Scientist: The target is a DUF2849 domain-containing protein from Alphaproteobacteria, and what stands out is a helical glutamine that both chains of the starting antibody Fv reach. The target sequence is MPNTAITANRLLDGFVIYLTAEGGWSEHLADAAVATTKERETELLAIAERVAKAGTVIGPYTFKVDAADGRAVPLGQRETLRTLGPSVRTDLGYQAATL

The starting Fv is VH: QVQLPESGPRLVKPSETLSLTCSVSGESITAGIKLWTWIRQHPGKGLEWIGNIFYKGYIFYSPSLKTRLTISIDTSKNQFYLRLNSATAADTAVYYCARAGPILSPNGEPVLLMAVWGQGTTVTVSS VL: DIVMTQSPLSLPVTPGEPASISCRSSQSLLDSFVGNYLDWYLQKPGQSPQLLIYLVSNRASGVPDRFSGSGSGTYFTLKISRVEAEDVGVYYCMQSLQYPYTFGQGTKVEIK

Here is the predicted structure of the unmutated complex.
């Protein structure tokens, strides 16, 4: 099973955030809790969903990471983009302009 | 207009390091979110994605090459590099650099597309 | 790794006639937020690959409307409604859903 972490968006400002091992949230993937088992992943997602129900974060979900080098990096393209910018889409409207 | 000429030795001896440079012109390598990418194509064969780098240090290597591969970037020279240690004949290929740059999907989600490629440089690994 | 399998690998065509290339992935390329991360490239003889279609069905800048793409999940198709001489080359599908990004084997389109 691939390793996973949990991401969401903060309601107040829309920033991309990651669930930490301490049960808080960080804007930095380096602080994210990494689940190496399905049981841990389920536990972390349950924490994130309770916080979402309370209305402080939006849309928590799990995503795959490669952690073999001691630092988690996303395997997926979308999650890579989310880690490379803040919660605000830096390419918004103007430019994806390569089109 | 962004251009990505590749350069480096065309002949590499077995066991030596294959080293290539991609020179980026037409934009700064630090301008926004782009993944600067290496791809290769073996003689008479298809394309193989090798790895990429973001100027702030985010890197991903193809698992098949990871133990021999280093991709690096020099923002002051506006260049990024490929080093492949312990070269063998199996590393003979045309090497391309490419810019994976952002666009918006129809859903408004950002995606990265390799819409800009270098012209390619042939490297032969032979004694 | 996601394996991309193209069919056919060689496609001789007569100018003016349609052509169709299929691409199958070993796992779904669908992302619930973005859609399917499936792109098509064309490599004309002696040239670098060029992006042709992205996210299944969106033509890249400057690509004629005779090129169209369709599909979802694990099965995708590139169609050329009327092949022209300039369309010869090798066509590749590529998934960019997750690392490592992988290409199909290529389909060589040539005039018969």
């Amino acid at each position: 099973m691939p390793n996973t972490a949990i991401t969401a968006n903060r309601l107040l400002d829309g920033f991309v955030i990651y669930l930490t091992a301490e049960g808080g949230w960080s804007e930095h993937l380096a602080d994210a809790a990494v689940a190496t088992t399905k049981e841990r992943e389920t536990e972390l997602l349950a924490i994130a969903e309770r916080v979402a129900k309370a209305g402080t974060v939006i849309g928590p979900y799990t995503f795959k990471v490669d952690a073999a080098d001691g630092r988690a990096v996303p395997l997926g393209q979308r999650e890579t983009l989310r880690t490379l910018g803040p919660s605000v889409r830096t390419d918004l409207g103007y430019q994806a302009a390569t089109l | 207009q962004v251009q990505l000429p590749e350069s480096g030795p065309r002949l590499v001896k077995p066991s030596e390091t294959l080293s290539l440079t991609c020179s980026v012109s037409g934009e700064s390598i630090t301008a926004g979110i782009k993944l600067w990418t290496w791809i290769r194509q073996h003689p008479g064969k298809g394309l193989e994605w090798i790895g990429n780098i973001f100027y702030k240090g985010y890197i991903f290597y193809s698992p098949s090459l990871k133990t021999r591969l280093t991709i690096s970037i020099d923002t002051s020279k506006n260049q990024f590099y490929l080093r492949l240690n312990s070269a063998t004949a199996a590393d003979t290929a045309v090497y391309y650099c490419a810019r994976a740059g952002p666009i918006l999907s129809p859903n408004g989600e950002p995606v990265l597309l390799m819409a800009v490629w270098g012209q390619g440089t042939t490297v032969t690994v032979s004694s | 790794d996601i394996v991309m399998t193209q069919s056919p690998l060689s496609l001789p065509v007569t100018p003016g006639e349609p052509a169709s290339i299929s691409c199958r992935s070993s796992q779904s390329l669908l992302d619930s937020f973005v859609g399917n991360y499936l792109d098509w490239y064309l490599q004309k003889p002696g040239q670098s690959p060029q992006l042709l279609i992205y996210l299944v069905s969106n033509r890249a800048s400057g690509v004629p409307d005779r090129f169209s793409g369709s599909g979802s999940g694990t099965y995708f198709t590139l169609k050329i409604s009327r092949v022209e001489a300039e369309d010869v080359g090798v066509y590749y599908c590529m998934q960019s859903l997750q690392y490592p990004y992988t290409f199909g084997q290529g389909t060589k389109v040539e005039i018969k």

Colleague: Every structure and binding effect here is computed, not measured. That glutamine is Gln77. Antibody residues carry HC or LC, for heavy or light chain, and are numbered sequentially along each; unlabelled residues are the target's.

Scientist: In CDR-H2, HC Tyr58 contacts Val73, Pro74, Thr80 and Leu84; in CDR-H3, HC Pro102 grazes Thr98. Does HC Y58D/P102K gain or lose affinity?

Colleague: Neither; predicted affinity is about unchanged. The pose shifts, HC Asp58 keeps only Leu84, and HC Lys102 meets Leu81. Losses and gains may cancel.

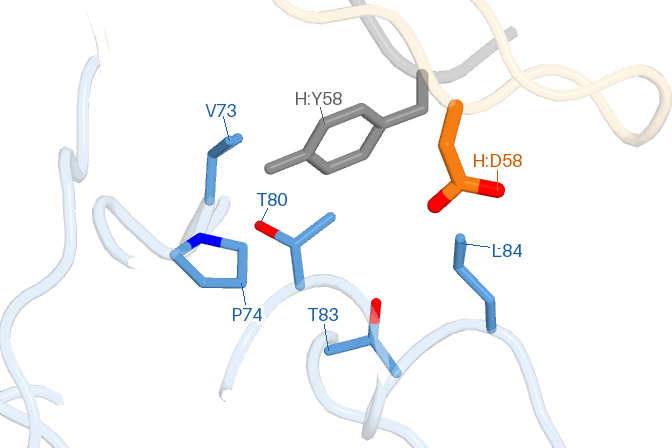
HC Y58D beside Val73, Pro74, Thr80 and Leu84, with the old side chain gray, the new orange and target residues blue. Dashes in these pictures mark polar contacts in a single prediction; the text goes by what most predictions agree on, which may be fewer bonds.

Scientist: HC Ile103 rests on Leu99, and LC Tyr101 in CDR-L3 brushes Gln77. Would HC I103D/LC Y101H outcompete the starting design?

Colleague: No, it is predicted to lose. Neither new residue holds a contact. Aspartate is probably a poor partner for leucine, though either substitution could be responsible.

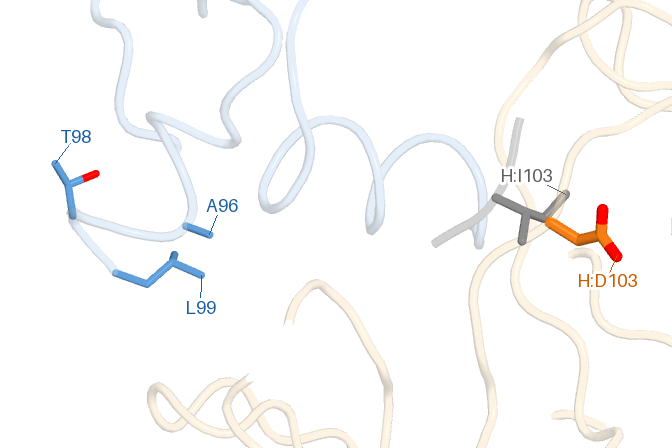
HC I103D near Ala96, Thr98 and Leu99.

Scientist: HC Gly108 has no stable contact, while LC Tyr99 lies against Leu75 and pairs backbones with it. How does HC G108Y/LC Y99T look?

Colleague: Poor; modelled binding deteriorates. HC Tyr108 finds no partner. LC Thr99 keeps the backbone bond and adds another hydrogen bond, but loses the packing, which may matter more.

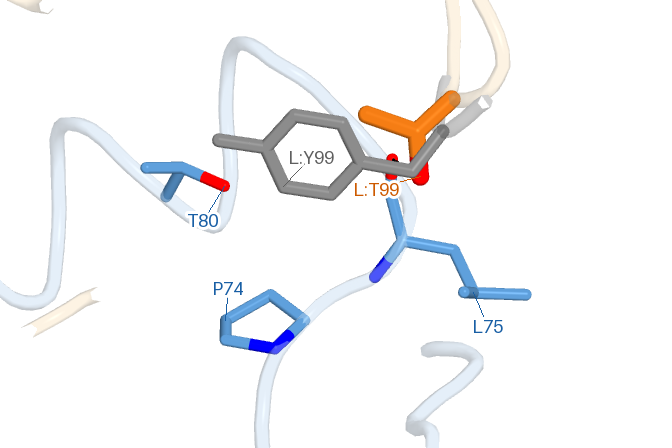
LC Y99T near Pro74, Leu75 and Thr80.

Scientist: HC Leu112 touches Leu81 and bonds to Gln77 through its backbone. Would HC L112I/LC Y99R, which also replaces that tyrosine on Leu75, bind better or worse?

Colleague: About the same, by prediction. HC Ile112 preserves both contacts. LC Arg99 hydrogen-bonds to Thr80 and the Pro74 backbone, perhaps offsetting lost packing on Leu75, while HC Tyr58 lets go of Thr80.

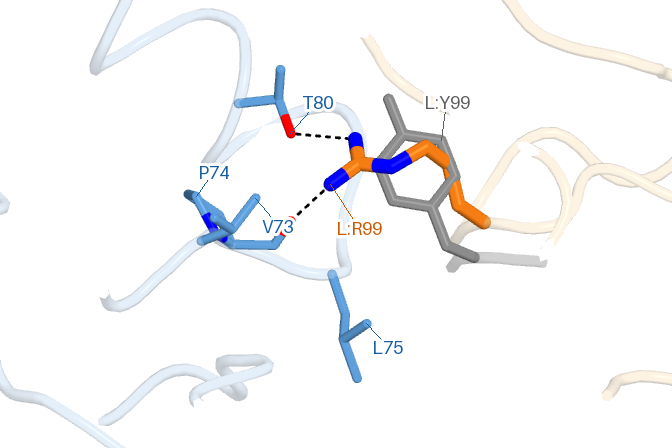
LC Y99R near Pro74, Leu75 and Thr80.

Scientist: LC Gln98 skims Lys64, Leu75 and Gly76, and LC Tyr101 skims Gln77. Does LC Q98E/Y101F gain or lose affinity?

Colleague: It gains predicted affinity and becomes the current lead. LC Glu98 forms a salt bridge with Lys64, while LC Phe101 still only brushes Gln77. The charge pair is the likelier cause, although the pose also shifts, bringing HC Phe54 onto Thr80 and Leu81.

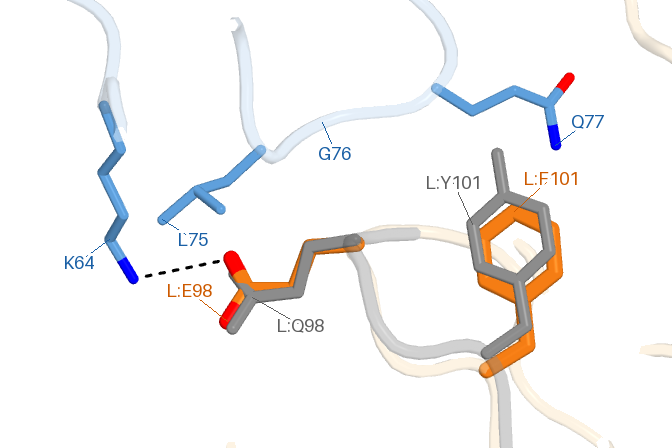
LC Q98E/Y101F with Lys64, Leu75, Gly76 and Gln77.

Scientist: HC Tyr58 now covers Val73, Pro74, Thr80 and Thr83; HC Ala115 has no partner. Would HC Y58F/A115N outcompete the current lead?

Colleague: No, it is expected to lose. HC Phe58 keeps those contacts and adds Leu84, and HC Asn115 makes none. The pose moves and HC Phe54 leaves Thr80 and Leu81, so the cost may be indirect.

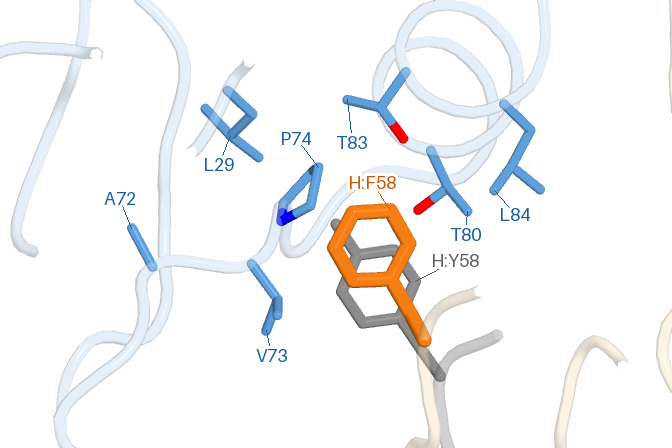
HC Y58F among Val73, Pro74, Thr80, Thr83 and Leu84.

Scientist: HC Ile33 in CDR-H1 touches Leu84 and Tyr94; HC Leu113 has no lasting contact. How does HC I33L/L113F look?

Colleague: Unremarkable, with predicted binding about level. HC Leu33 trades Tyr94 for Leu81, seemingly an even hydrophobic exchange, and HC Phe113 stays unengaged.

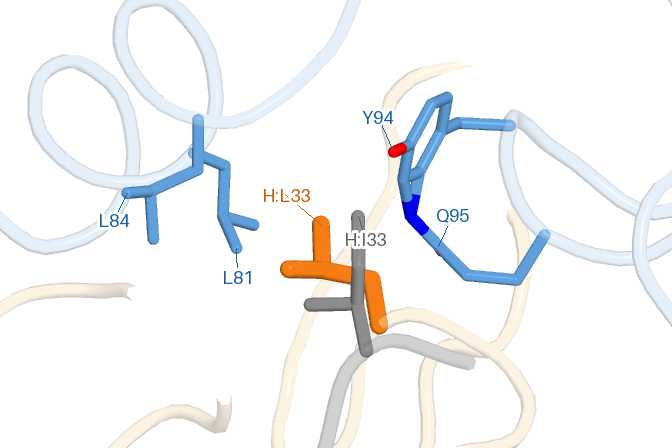
HC I33L near Leu81, Leu84 and Tyr94.

Scientist: Would HC Y58N/LC E98N, replacing the ring over Val73 and Pro74 and the partner of Lys64, bind better or worse?

Colleague: Far worse in the prediction. The pose shifts, both asparagines merely graze the target, and the salt bridge disappears. Losing two anchors together probably explains the size of the drop.

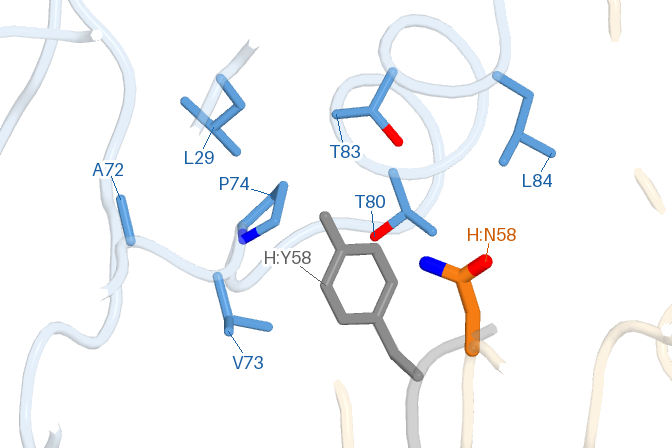
HC Y58N near Val73, Pro74, Thr80 and Leu84.

Scientist: LC Phe33 in CDR-L1 lies against Tyr61 and Arg78, while HC Gly108 remains free. Does HC G108E/LC F33D gain or lose affinity?

Colleague: It loses predicted affinity. LC Asp33 and LC Asp31 both form salt bridges with Arg78, but Tyr61 is uncovered and HC Glu108 finds nothing. Extra charge pairs may not replace an aromatic ring, though losing the flexible glycine could also hurt.

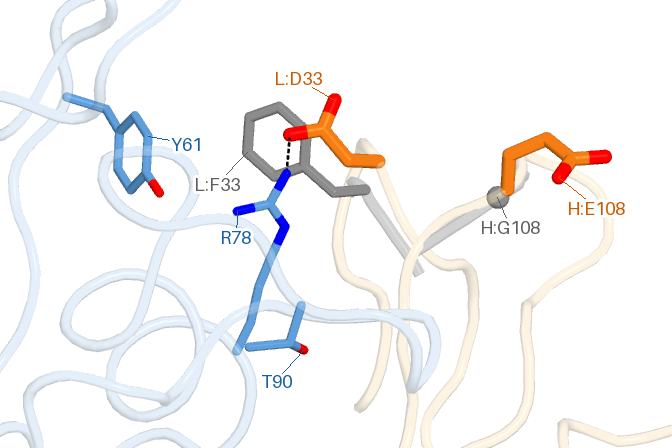
LC F33D and HC G108E with Tyr61, Arg78 and Thr90.

Scientist: HC Val111 brushes Gln77 and Leu81, and LC Leu97 pairs backbones with Gln77. Would HC V111H/LC L97P outcompete the current lead?

Colleague: No, it is predicted to lose heavily. The pose shifts, but both positions keep their contacts, so these don't explain it. Proline might strain CDR-L3.

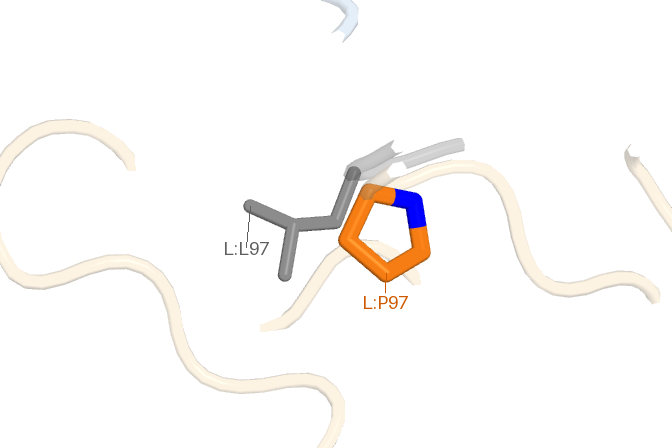
LC L97P, with no target residue close enough to draw.

Scientist: HC Leu104 rests on Thr90, and HC Glu109 forms a salt bridge with Arg78. How does HC L104V/E109A look?

Colleague: Unfavorable; computed binding weakens. Both shorter side chains lose contact. LC Asp31 picks up Arg78 in the shifted pose, apparently without making up the loss.

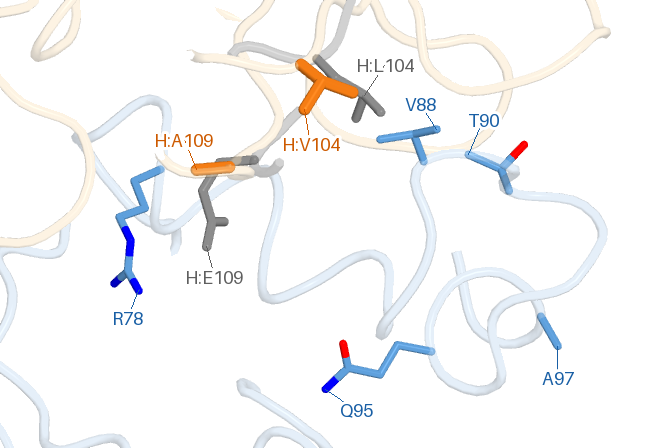
HC L104V/E109A near Arg78 and Thr90.

Scientist: HC Ile33 touches Leu84 and Tyr94, and LC Tyr99 now holds only its backbone bond to Leu75. Would HC I33Q/LC Y99W bind better or worse?

Colleague: Better, by prediction, and it becomes the current lead. The pose adjusts, HC Gln33 settles against Gly85, and LC Trp99 restores packing on Leu75. The larger ring plausibly helps, though neither substitution appears alone.

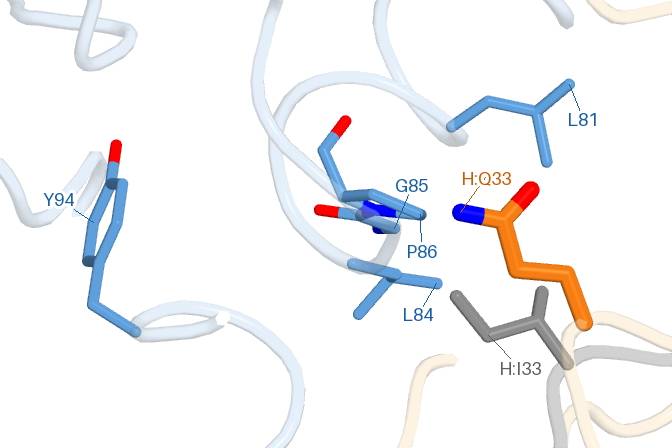
HC I33Q near Leu84, Gly85 and Tyr94.

Scientist: LC Val34 grazes Arg78, and LC Tyr37 presses on Gln77. Does LC V34I/Y37D gain or lose affinity?

Colleague: It loses a great deal of predicted affinity. LC Ile34 behaves much like valine, but LC Asp37 hardly reaches Gln77. Replacing the glutamine's aromatic wall with a short acid is the likelier cause.

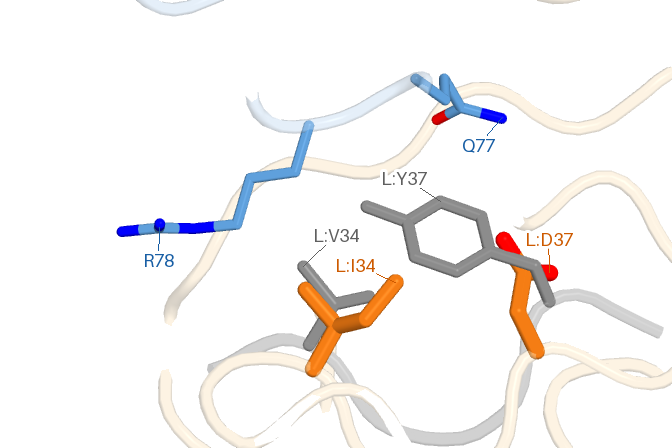
LC V34I/Y37D beside Gln77 and Arg78.

Scientist: HC Tyr58 spans Val73, Pro74, Thr80 and Leu84, and LC Glu98 still pairs with Lys64. Would HC Y58I/LC E98P outcompete the current lead?

Colleague: No, it is expected to fall behind. HC Ile58 only skims the patch, and LC Pro98 cannot form the salt bridge. Since the earlier aspartate variant at HC 58 holds level, the missing charge pair may matter more.

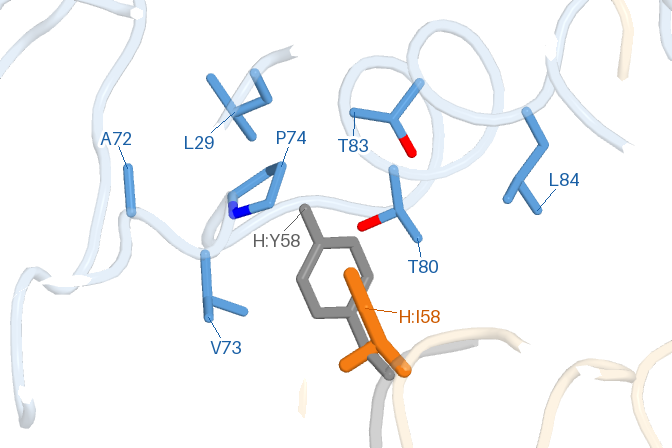
HC Y58I near Val73, Pro74, Thr80 and Leu84.

Scientist: HC Leu35 in CDR-H1 makes no stable contact, and HC Pro110 sits on Leu81. How does HC L35F/P110L look?

Colleague: Promising: predicted binding improves, making this the current lead. HC Phe35 reaches Thr80 and Leu84, while HC Leu110 only brushes Gln77 and Leu81. HC Phe54 gives up Thr80 and Leu81, but HC Tyr58 bonds to Thr83 and LC Phe101 closes on Gln77. The new ring probably fills space against the helix.

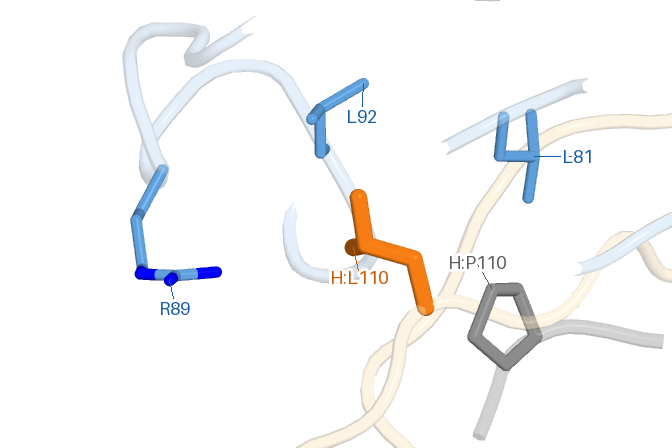
HC P110L near Leu81, Arg89 and Leu92.

Scientist: LC Phe33 still covers Tyr61 and Arg78; LC Ser61 in CDR-L2 grazes Thr98. Would LC F33L/S61V bind better or worse?

Colleague: Worse, in the model. LC Leu33 loses Tyr61 and scarcely meets Arg78, which LC Asp31 takes up as the pose shifts. LC Val61 has no partner. Together with the aspartate variant, this suggests LC 33 needs a ring.

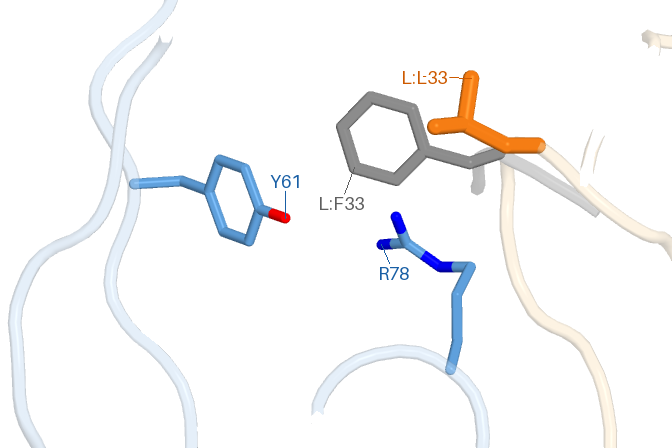
LC F33L beside Tyr61 and Arg78.

Scientist: HC Ile103 now touches Gly93, and LC Trp99 contacts Leu75, Gln77 and Thr80, hydrogen-bonding to the last. Does HC I103Q/LC W99I gain or lose affinity?

Colleague: Predicted affinity falls sharply. HC Gln103 disengages, LC Ile99 keeps only Leu75, and LC Phe101 leaves Gln77 in the shifted pose. Isoleucine is probably too small to span this site, though the glutamine may share the blame.

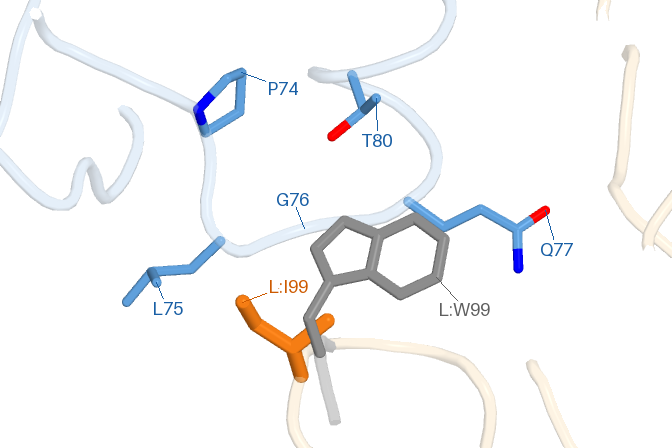
LC W99I near Leu75, Gln77 and Thr80.

Scientist: Would LC W99F/Y101F in reverse at the second position, that is, LC W99F/F101Y, outcompete the current lead? It changes that same tryptophan and the ring against Gln77.

Colleague: No, it is predicted to lose. LC Phe99 keeps only the backbone bond to Leu75. LC Tyr101 hydrogen-bonds to Gln77, but LC Ser96 loses its side-chain bond there as the pose moves. Tryptophan's reach and ring NH both seem useful.

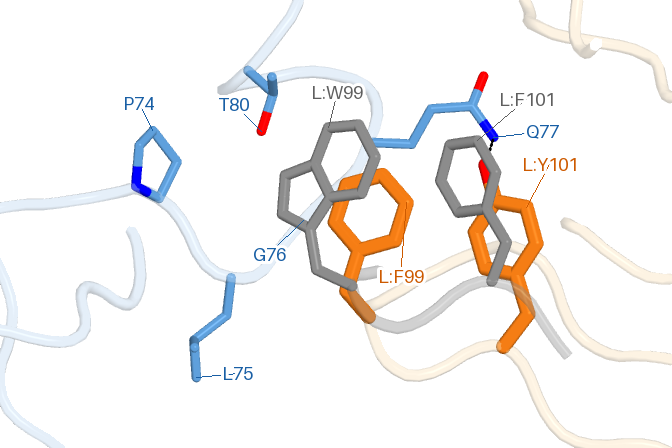
LC W99F/F101Y with Leu75, Gln77 and Thr80.

Scientist: Which design is best overall?

Colleague: The one carrying HC I33Q/L35F/P110L and LC Q98E/Y99W/Y101F, predicted to bind far better than the start, with a confidently modelled interface. Its sequence is VH: QVQLPESGPRLVKPSETLSLTCSVSGESITAGQKFWTWIRQHPGKGLEWIGNIFYKGYIFYSPSLKTRLTISIDTSKNQFYLRLNSATAADTAVYYCARAGPILSPNGELVLLMAVWGQGTTVTVSS VL: DIVMTQSPLSLPVTPGEPASISCRSSQSLLDSFVGNYLDWYLQKPGQSPQLLIYLVSNRASGVPDRFSGSGSGTYFTLKISRVEAEDVGVYYCMQSLEWPFTFGQGTKVEIK

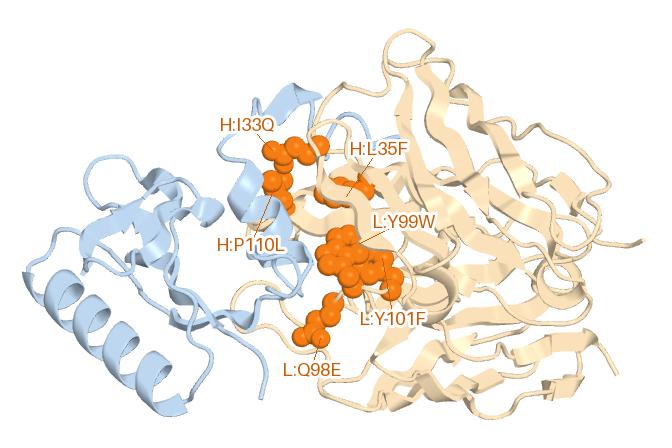
The final complex, with the target pale blue, the binder pale orange and side chains that differ from the start as orange spheres.

Scientist: What does this target want from a binder?

Colleague: The predictions favor enclosing Gln77, with hydrogen bonds from LC Ser96 and the backbones of LC Leu97 and HC Leu112, and rings from LC Tyr37, LC Trp99 and LC Phe101. That tryptophan also links Leu75 to Thr80. The patch of Val73, Thr80 and Leu84 suits aromatics such as HC Phe35 and HC Tyr58. Lys64 and Arg78 suit acids at LC 98 and HC 109, and Tyr61 and Arg78 suit a ring at LC 33. HC 103 and 104 seem best kept large and hydrophobic.

Variants that shrink the LC rings, remove those acids, replace HC Gly108 or put proline in CDR-L3 at LC 97 or 98 generally fare worse, and extra polar contacts seldom make up for lost packing. Because the substitutions come in pairs, each single-position preference remains an inference.